The target was a DUF3127 domain-containing protein from the FCB group: MDLKITGTVKKLLEEQSGESQKGPWRKQEFILETEGNYPKQICIVQWGDNIDSFGVQIDERVTVSIDIASREYNERWYTDVKAWKVEREGSGGTPPMPDDEPFPDPAESGDGDGDGDDGLPF

The starting nanobody, numbered sequentially along its chain, was: QVQLQESGGGLVQAGGSLRLSCAASGSIFRFDIMGWYRQAPGKQRELVAHSDYLGYKFYADSVKGRFTISRDNAKNTVYLQMNSLKPEDTAVYYCNALRFLPAGAEEHYWGQGTQVTVSS

Folding the sequences together gives this model.
Amino acid sequence: MDLKITGTVKKLLEEQSGESQKGPWRKQEFILETEGNYPKQICIVQWGDNIDSFGVQIDERVTVSIDIASREYNERWYTDVKAWKVEREGSGGTPPMPDDEPFPDPAESGDGDGDGDDGLPF
Amino acid sequence: QVQLQESGGGLVQAGGSLRLSCAASGSIFRFDIMGWYRQAPGKQRELVAHSDYLGYKFYADSVKGRFTISRDNAKNTVYLQMNSLKPEDTAVYYCNALRFLPAGAEEHYWGQGTQVTVSS
């Protein structure tokens, strides 16, 4: 199920970064103010290269596709609202140079050494 | 390469007070949860108190009302004010920092520990 929120970017929070067992990471949150008679502010998180490819800027009107998930730690639930797609009205705009070729790093075991060429001239 | 440095442990008489500090270095990242565990001889390590980034605080029942946790997010530092200390509080106290990672993963960081000894 795709969840989407349209609103105006009111604030970009400071980007954070560090090292983990799984490698370097980057995180940036931004505040989206919803439209309508009772606007709400939602803190939305973006991870890694999405920060650059989404290119979110203050005062920009965007539609954000989100993933909402929670985790429990010591009997308290923590909820994240994560952006995975950002669209701009009126342009169908492409984020600046999104890399749509994530290397497929499948643990593929496609052994291609079998040149099953039964008609080989040799 | 996150490092946690505890300080403030030592020997104190029952009824006394100590304040532990733990500073994190080696990362710009703010931690989601920082806190304190302790381990007495022959016992398993147990959670004493922790604080999340937004100020929610948890205390083990054995220390509630006597210990106060606080945190300075700008300095990546957590403190434990320990009042009305009892001999049963004697343990090695470990600083812990935790961050939430994507897909439900977590990463914990631990200090080397500081000894707290409460004499009767």
């Amino acid at each position: 199920m795709d969840l989407k929120i349209t609103g105006t970017v009111k604030k970009l929070l400071e980007e954070q970064s560090g090292e983990s067992q799984k490698g370097p990471w980057r995180k940036q949150e931004f505040i989206l103010e919803t439209e309508g008679n009772y606007p709400k502010q939602i803190c939305i998180v973006q991870w890694g290269d999405n920060i650059d490819s989404f290119g979110v800027q203050i005062d920009e009107r965007v539609t954000v596709s989100i993933d909402i998930a929670s985790r429990e730690y010591n009997e308290r639930w923590y909820t994240d609202v994560k952006a995975w797609k950002v669209e701009r009205e009126g342009s169908g705009g492409t984020p600046p140079m999104p890399d749509d070729e994530p290397f497929p790093d499948p643990a593929e075991s496609g052994d291609g050494d079998g040149d099953g060429d039964d008609g080989l001239p040799f | 390469q996150v490092q946690l440095q505890e300080s403030g442990g030592g020997l104190v008489q029952a009824g006394g007070s100590l304040r532990l500090s733990c500073a994190a270095s080696g990362s710009i990242f703010r931690f989601d949860i920082m806190g304190w565990y302790r381990q007495a001889p022959g016992k398993q390590r147990e959670l004493v108190a922790h604080s999340d980034y937004l100020g929610y605080k948890f205390y083990a029942d054995s220390v509630k009302g006597r210990f106060t946790i606080s945190r300075d997010n700008a300095k990546n530092t957590v403190y434990l004010q320990m009042n009305s200390l009892k001999p049963e509080d004697t343990a090695v106290y470990y600083c812990n920092a935790l961050r939430f990672l994507p897909a439900g993963a977590e990463e914990h960081y631990w200090g080397q520990g500081t000894q707290v000894t409460v004499s009767s």

Every structure here, and every gain, loss or lack of effect, was estimated by computation rather than measured.

## Step 1: I28T, R30D, F58I

Together, I28T, R30D and F58I were predicted to strengthen binding. In CDR1, R30 had formed a salt bridge with target E29 but sat near the similarly charged target K27. D30 instead hydrogen-bonded to target Q16, while T28 bonded to the backbone of target S17, where I28 had lacked a stable partner. In CDR2, I58 rested against target N74, which F58 had only grazed.

The nanobody also shifted, bringing its F29 against target G18 and its I33 and Y53 against target Y78. No single substitution could be credited, and all three entered the current lead.

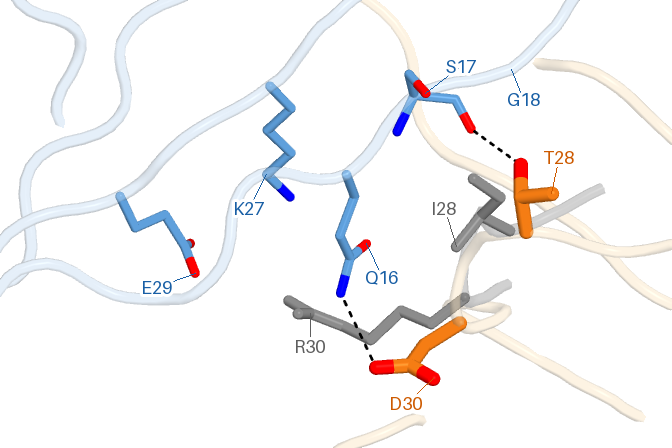
R30D and I28T near target Q16, S17, K27 and E29, with old side chains gray, new ones orange and target residues blue. These views use one predicted model apiece and draw its polar contacts as dashes; the text goes by what most predictions agree on, which may be fewer bonds.

## Step 2: H50L

H50L, in CDR2, was predicted to be tolerated. Histidine had touched target Y73 and hydrogen-bonded to target N74, whereas leucine simply lay against N74. The hydrogen bond therefore seemed dispensable, but leucine offered no advantage and was not kept.

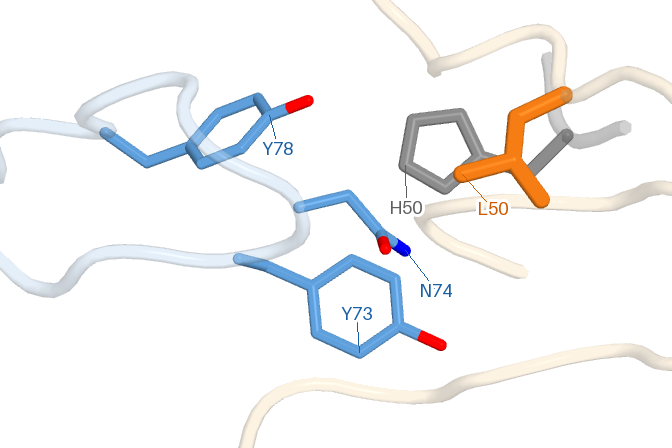
H50L beside target Y73, N74 and Y78.

## Step 3: F29V

With F29V, predicted affinity was lower. The CDR1 phenylalanine had spanned target Q16, G18 and W25, but the smaller valine reached only Q16. Binder R99 lost its hydrogen bond to target Q16, and binder E107 its bond to the backbone of target Q21. These losses apparently outweighed a better arrangement at target K27, which gained a salt bridge to binder D32 and was no longer near R99. F29 stayed.

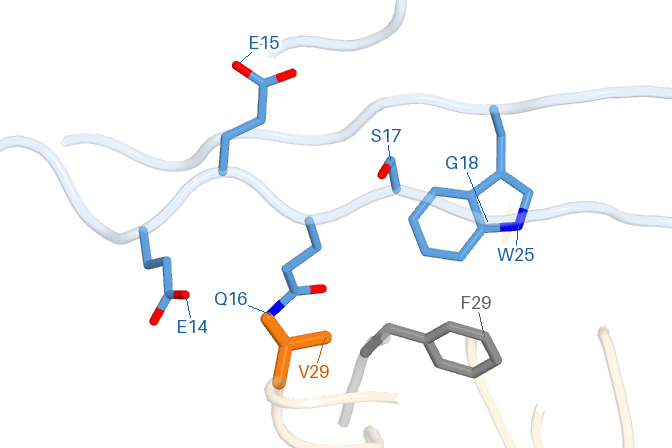
F29V with target Q16, G18, W25 and their neighbors.

## Step 4: D52K

D52K was predicted to be severely damaging. In CDR2, D52 had formed a salt bridge with target R76 and had both touched and hydrogen-bonded to target Y78. The variant could not be placed reliably on the target, plausibly because lysine turned attraction to R76 into repulsion. The current lead retained aspartate.

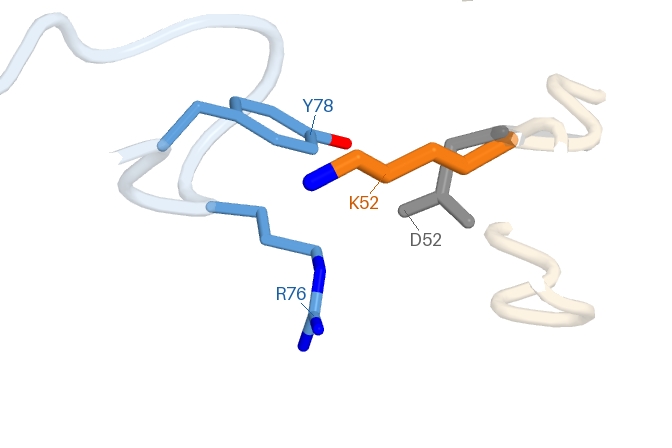
D52K laid onto the earlier design's pose, beside target R76 and Y78.

## Step 5: Y56W, F100D, G104Q

Combining Y56W, F100D and G104Q was predicted to destabilize the complex greatly. Binder Y56 had leaned on target R76, F100 in CDR3 had nestled among target R71, Y73 and Y78, and binder G104 had only brushed R71. No dependable binding geometry emerged, and the set was dropped. Exchanging a well-packed ring for a small charged group made F100D a likely cause, though the added bulk elsewhere may have contributed.

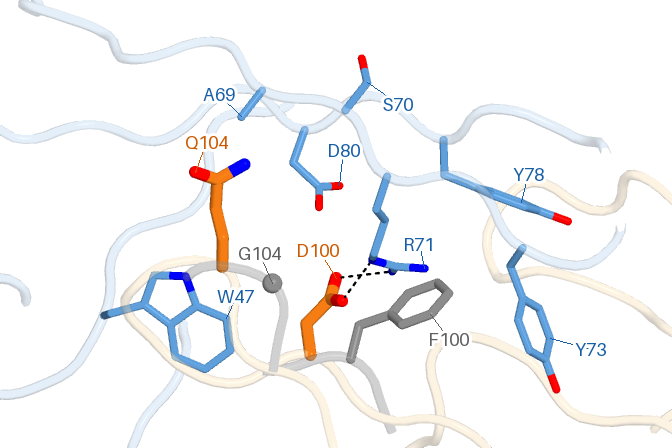
F100D and G104Q with target W47, R71, Y73, Y78 and D80.

## Step 6: I58Q, F100E, P102F

Predicted affinity was far lower with I58Q, F100E and P102F. Binder I58 had contacted target N74, F100 had met target R71, Y73 and Y78, and P102 in CDR3 had rested on target W47. The variant's placement was too uncertain to assign new contacts. An acid at position 100 was again suspect, but so was losing a proline that may have shaped the loop. None was carried forward.

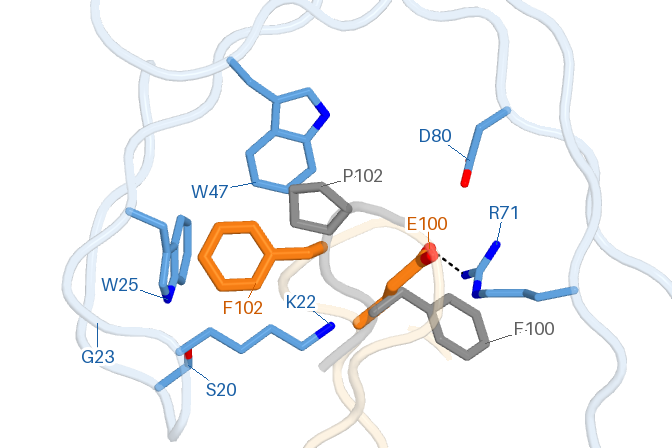
F100E and P102F with target W25, W47, R71 and D80.

## Step 7: A105I

A105I left predicted affinity essentially unchanged. This CDR3 residue hydrogen-bonded to target R71 through its own backbone, which either side chain allowed. Isoleucine additionally reached target K22 and F122, and binder L101 met target W47. The contacts did not explain why this extra packing brought no benefit, and A105 remained.

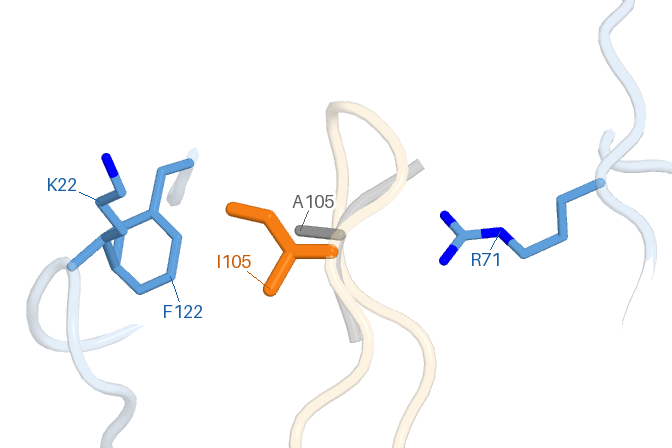
A105I near target K22, R71 and F122.

## Step 8: R99V

R99V was predicted to stabilize the complex substantially. The CDR3 arginine had lain against target W25 and hydrogen-bonded to target Q16, but its positive charge sat close to target K27. Valine preserved the W25 contact without that charge. Binder D30 also settled against target Q16 and binder L101 against target W47, while binder Y53 left target Y78.

Relief of repulsion, together with the repacking, was probably worth more than the lost hydrogen bond. V99 joined the current lead.

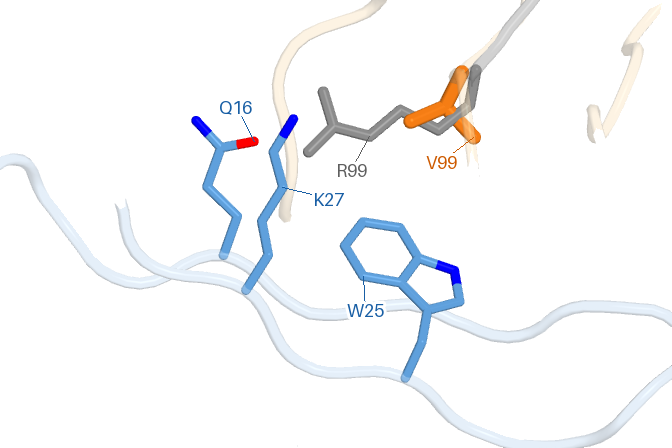
R99V alongside target Q16, W25 and K27.

## Step 9: E107Q

The predicted effect of E107Q, in CDR3, was neutral. Like glutamate, glutamine touched target S20 and hydrogen-bonded to the backbone of target Q21. An amide of similar size could apparently do the same job without a charge. The current lead kept E107.

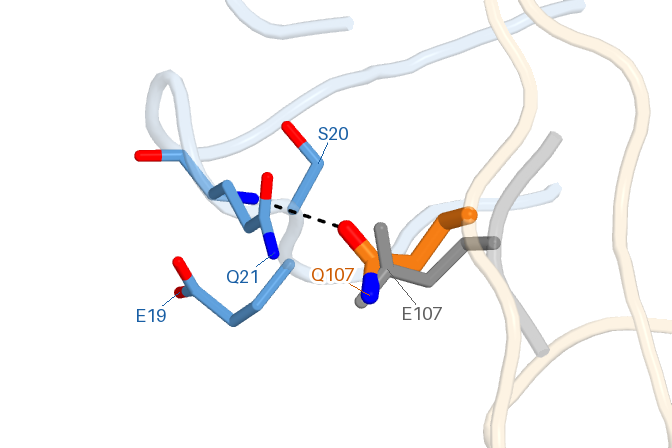
E107Q next to target E19, S20 and Q21.

## Step 10: F29V

Made in the lead containing V99, F29V was predicted to be tolerated. Valine held on to target W25 but gave up Q16 and G18. Binder T28 lost its bond to target S17, and binder Y37 and H108 lost contact with target Y73.

Those losses did not explain the neutral result. However, the background differed from step 3 only by R99V, suggesting that the value of the ring depended on position 99. F29 was retained.

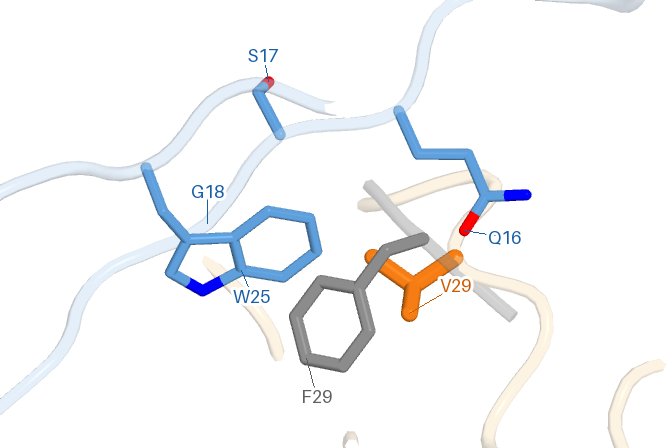
F29V among target Q16, S17, G18 and W25.

## Step 11: F100Y

F100Y was predicted to weaken binding sharply. Tyrosine still contacted target R71 and Y78 but no longer Y73. Binder D52 lost its hydrogen bond to target Y78, binder F29 left target Q16, and binder I58 moved from target N74 to R76. New hydrogen bonds from binder Y37 to target N74 and binder H50 to target Y78 did not compensate.

The site seemed unable to accept an added hydroxyl without rearranging. This isolated substitution implied a preference for a nonpolar ring, consistent with the earlier acidic variants, and F100 stayed.

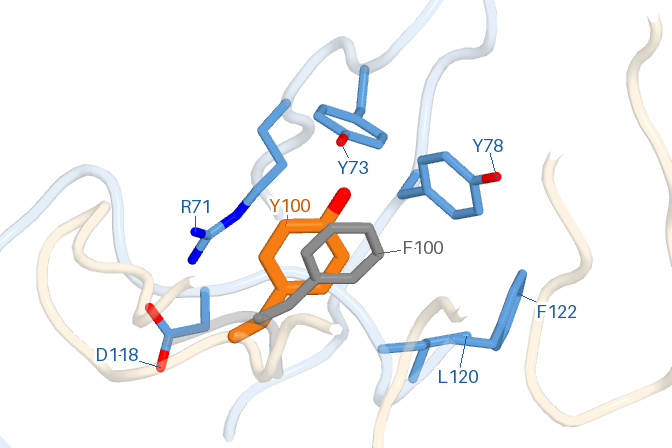
F100Y with target R71, Y73, Y78 and nearby residues.

## Step 12: Y56F

Predicted affinity held about level with Y56F. Either CDR2 ring lay against target R76, as aromatic faces often do with arginine, so the hydroxyl appeared to add little. The substitution was not adopted.

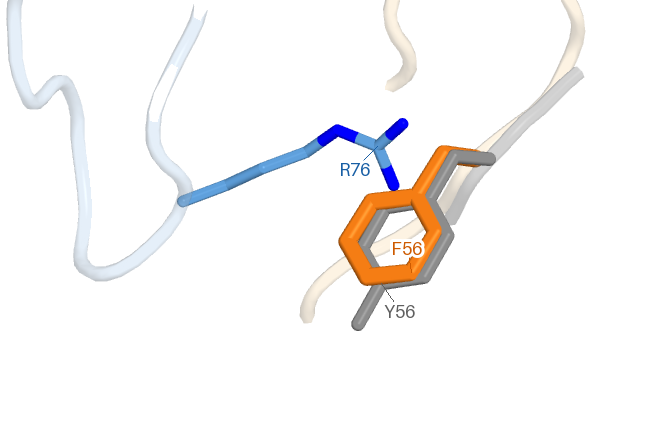
Y56F beside target R76.

## Step 13: H50L, A103G, E107Q

As a group, H50L, A103G and E107Q were predicted to be tolerated. L50 again touched target N74 without histidine's hydrogen bond or its contact with target Y73. Position 103 in CDR3 had no lasting partner before or after, and Q107 kept the bond to target Q21 but left S20. Binder T28 gained a hydrogen bond to target S17, while binder Y37 lost one to target Y73. These exchanges seemed minor or offsetting, and the current lead stood.

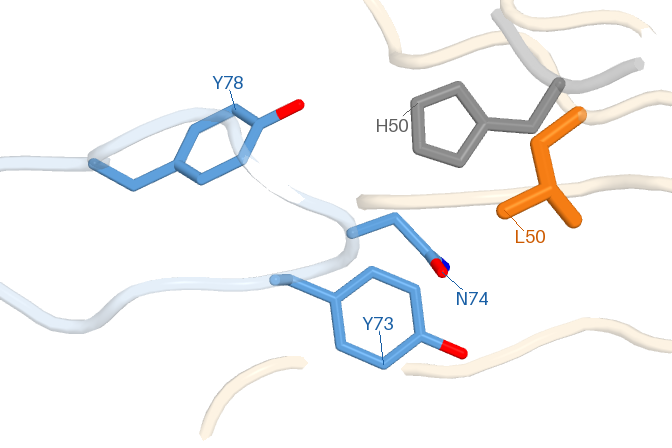
H50L with target Y73, N74 and Y78.

## Step 14: I33E, P102S, Y109R

The combination of I33E, P102S and Y109R was predicted to be highly damaging. I33 in CDR1 had fitted against target Y73 and Y78, binder P102 against target W47, and Y109 in CDR3 had only skimmed target E19. No trustworthy model of the new complex was obtained. Putting polar groups against aromatic surfaces was a plausible cause, though the individual effects could not be separated. All were discarded.

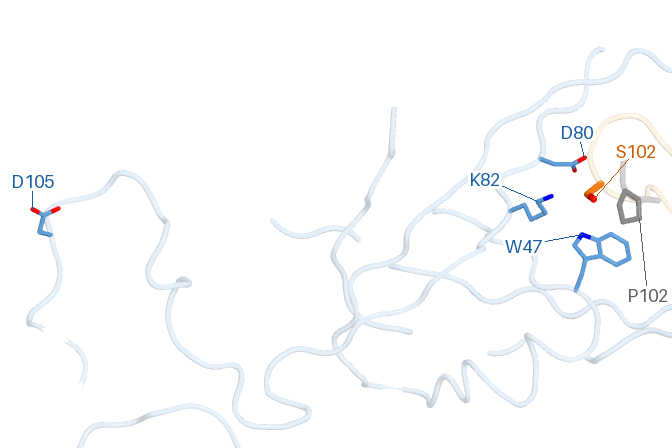
P102S near target W47, D80, K82 and D105.

## Step 15: F29V, L101F, E106S

F29V, L101F and E106S together made little difference to predicted affinity. V29 retained only target W25. In CDR3, F101 preserved leucine's contacts with target W25 and W47 and its backbone bond to target R71, and also reached target S20. S106 lost glutamate's contact with target Y73.

As the nanobody repositioned, its P102 met target K82 and its Y109 hydrogen-bonded to target W25. Binder T28 and Y37 lost their bonds to target S17 and Y73, respectively, and binder H50 its packing against target N74. Gains and losses may have cancelled, and the current lead was unchanged.

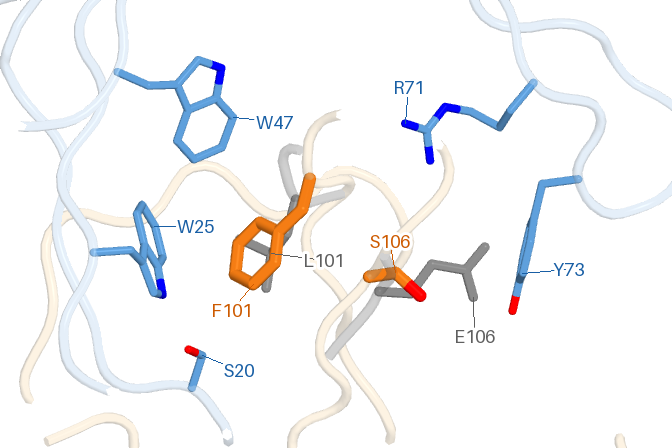
L101F and E106S with target S20, W25, W47, R71 and Y73.

## What the predictions favored

The best design carried I28T, R30D, F58I and R99V: QVQLQESGGGLVQAGGSLRLSCAASGSTFDFDIMGWYRQAPGKQRELVAHSDYLGYKIYADSVKGRFTISRDNAKNTVYLQMNSLKPEDTAVYYCNALVFLPAGAEEHYWGQGTQVTVSS

Its predicted affinity was far higher than that of the starting nanobody, although confidence in the modelled interface was only moderate.

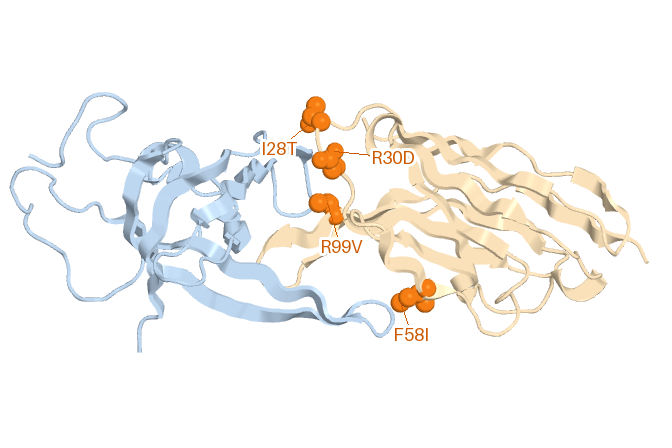
The whole final complex, with the target pale blue, the binder pale orange and side chains that differ from the start as orange spheres.

The predictions favored nonpolar cover for the target's aromatic residues. Binder F100, supported by I33 and L98, occupied the surface around target Y73 and Y78, while binder V99, L101 and P102 covered target W25 and W47. The clearest preferences were phenylalanine at 100, a compact uncharged residue at 99, and an acid at 52 facing target R76. Polar T28 and D30 and aliphatic I58 were favored as a set.

Binder positions 50, 56, 105 and 107 allowed some variation, and position 29 accepted a smaller side chain once V99 was present. The predictions argued against positive charge near target K27 or R76, against even an added hydroxyl at binder position 100, and, more tentatively, against polar replacements for binder I33 and P102.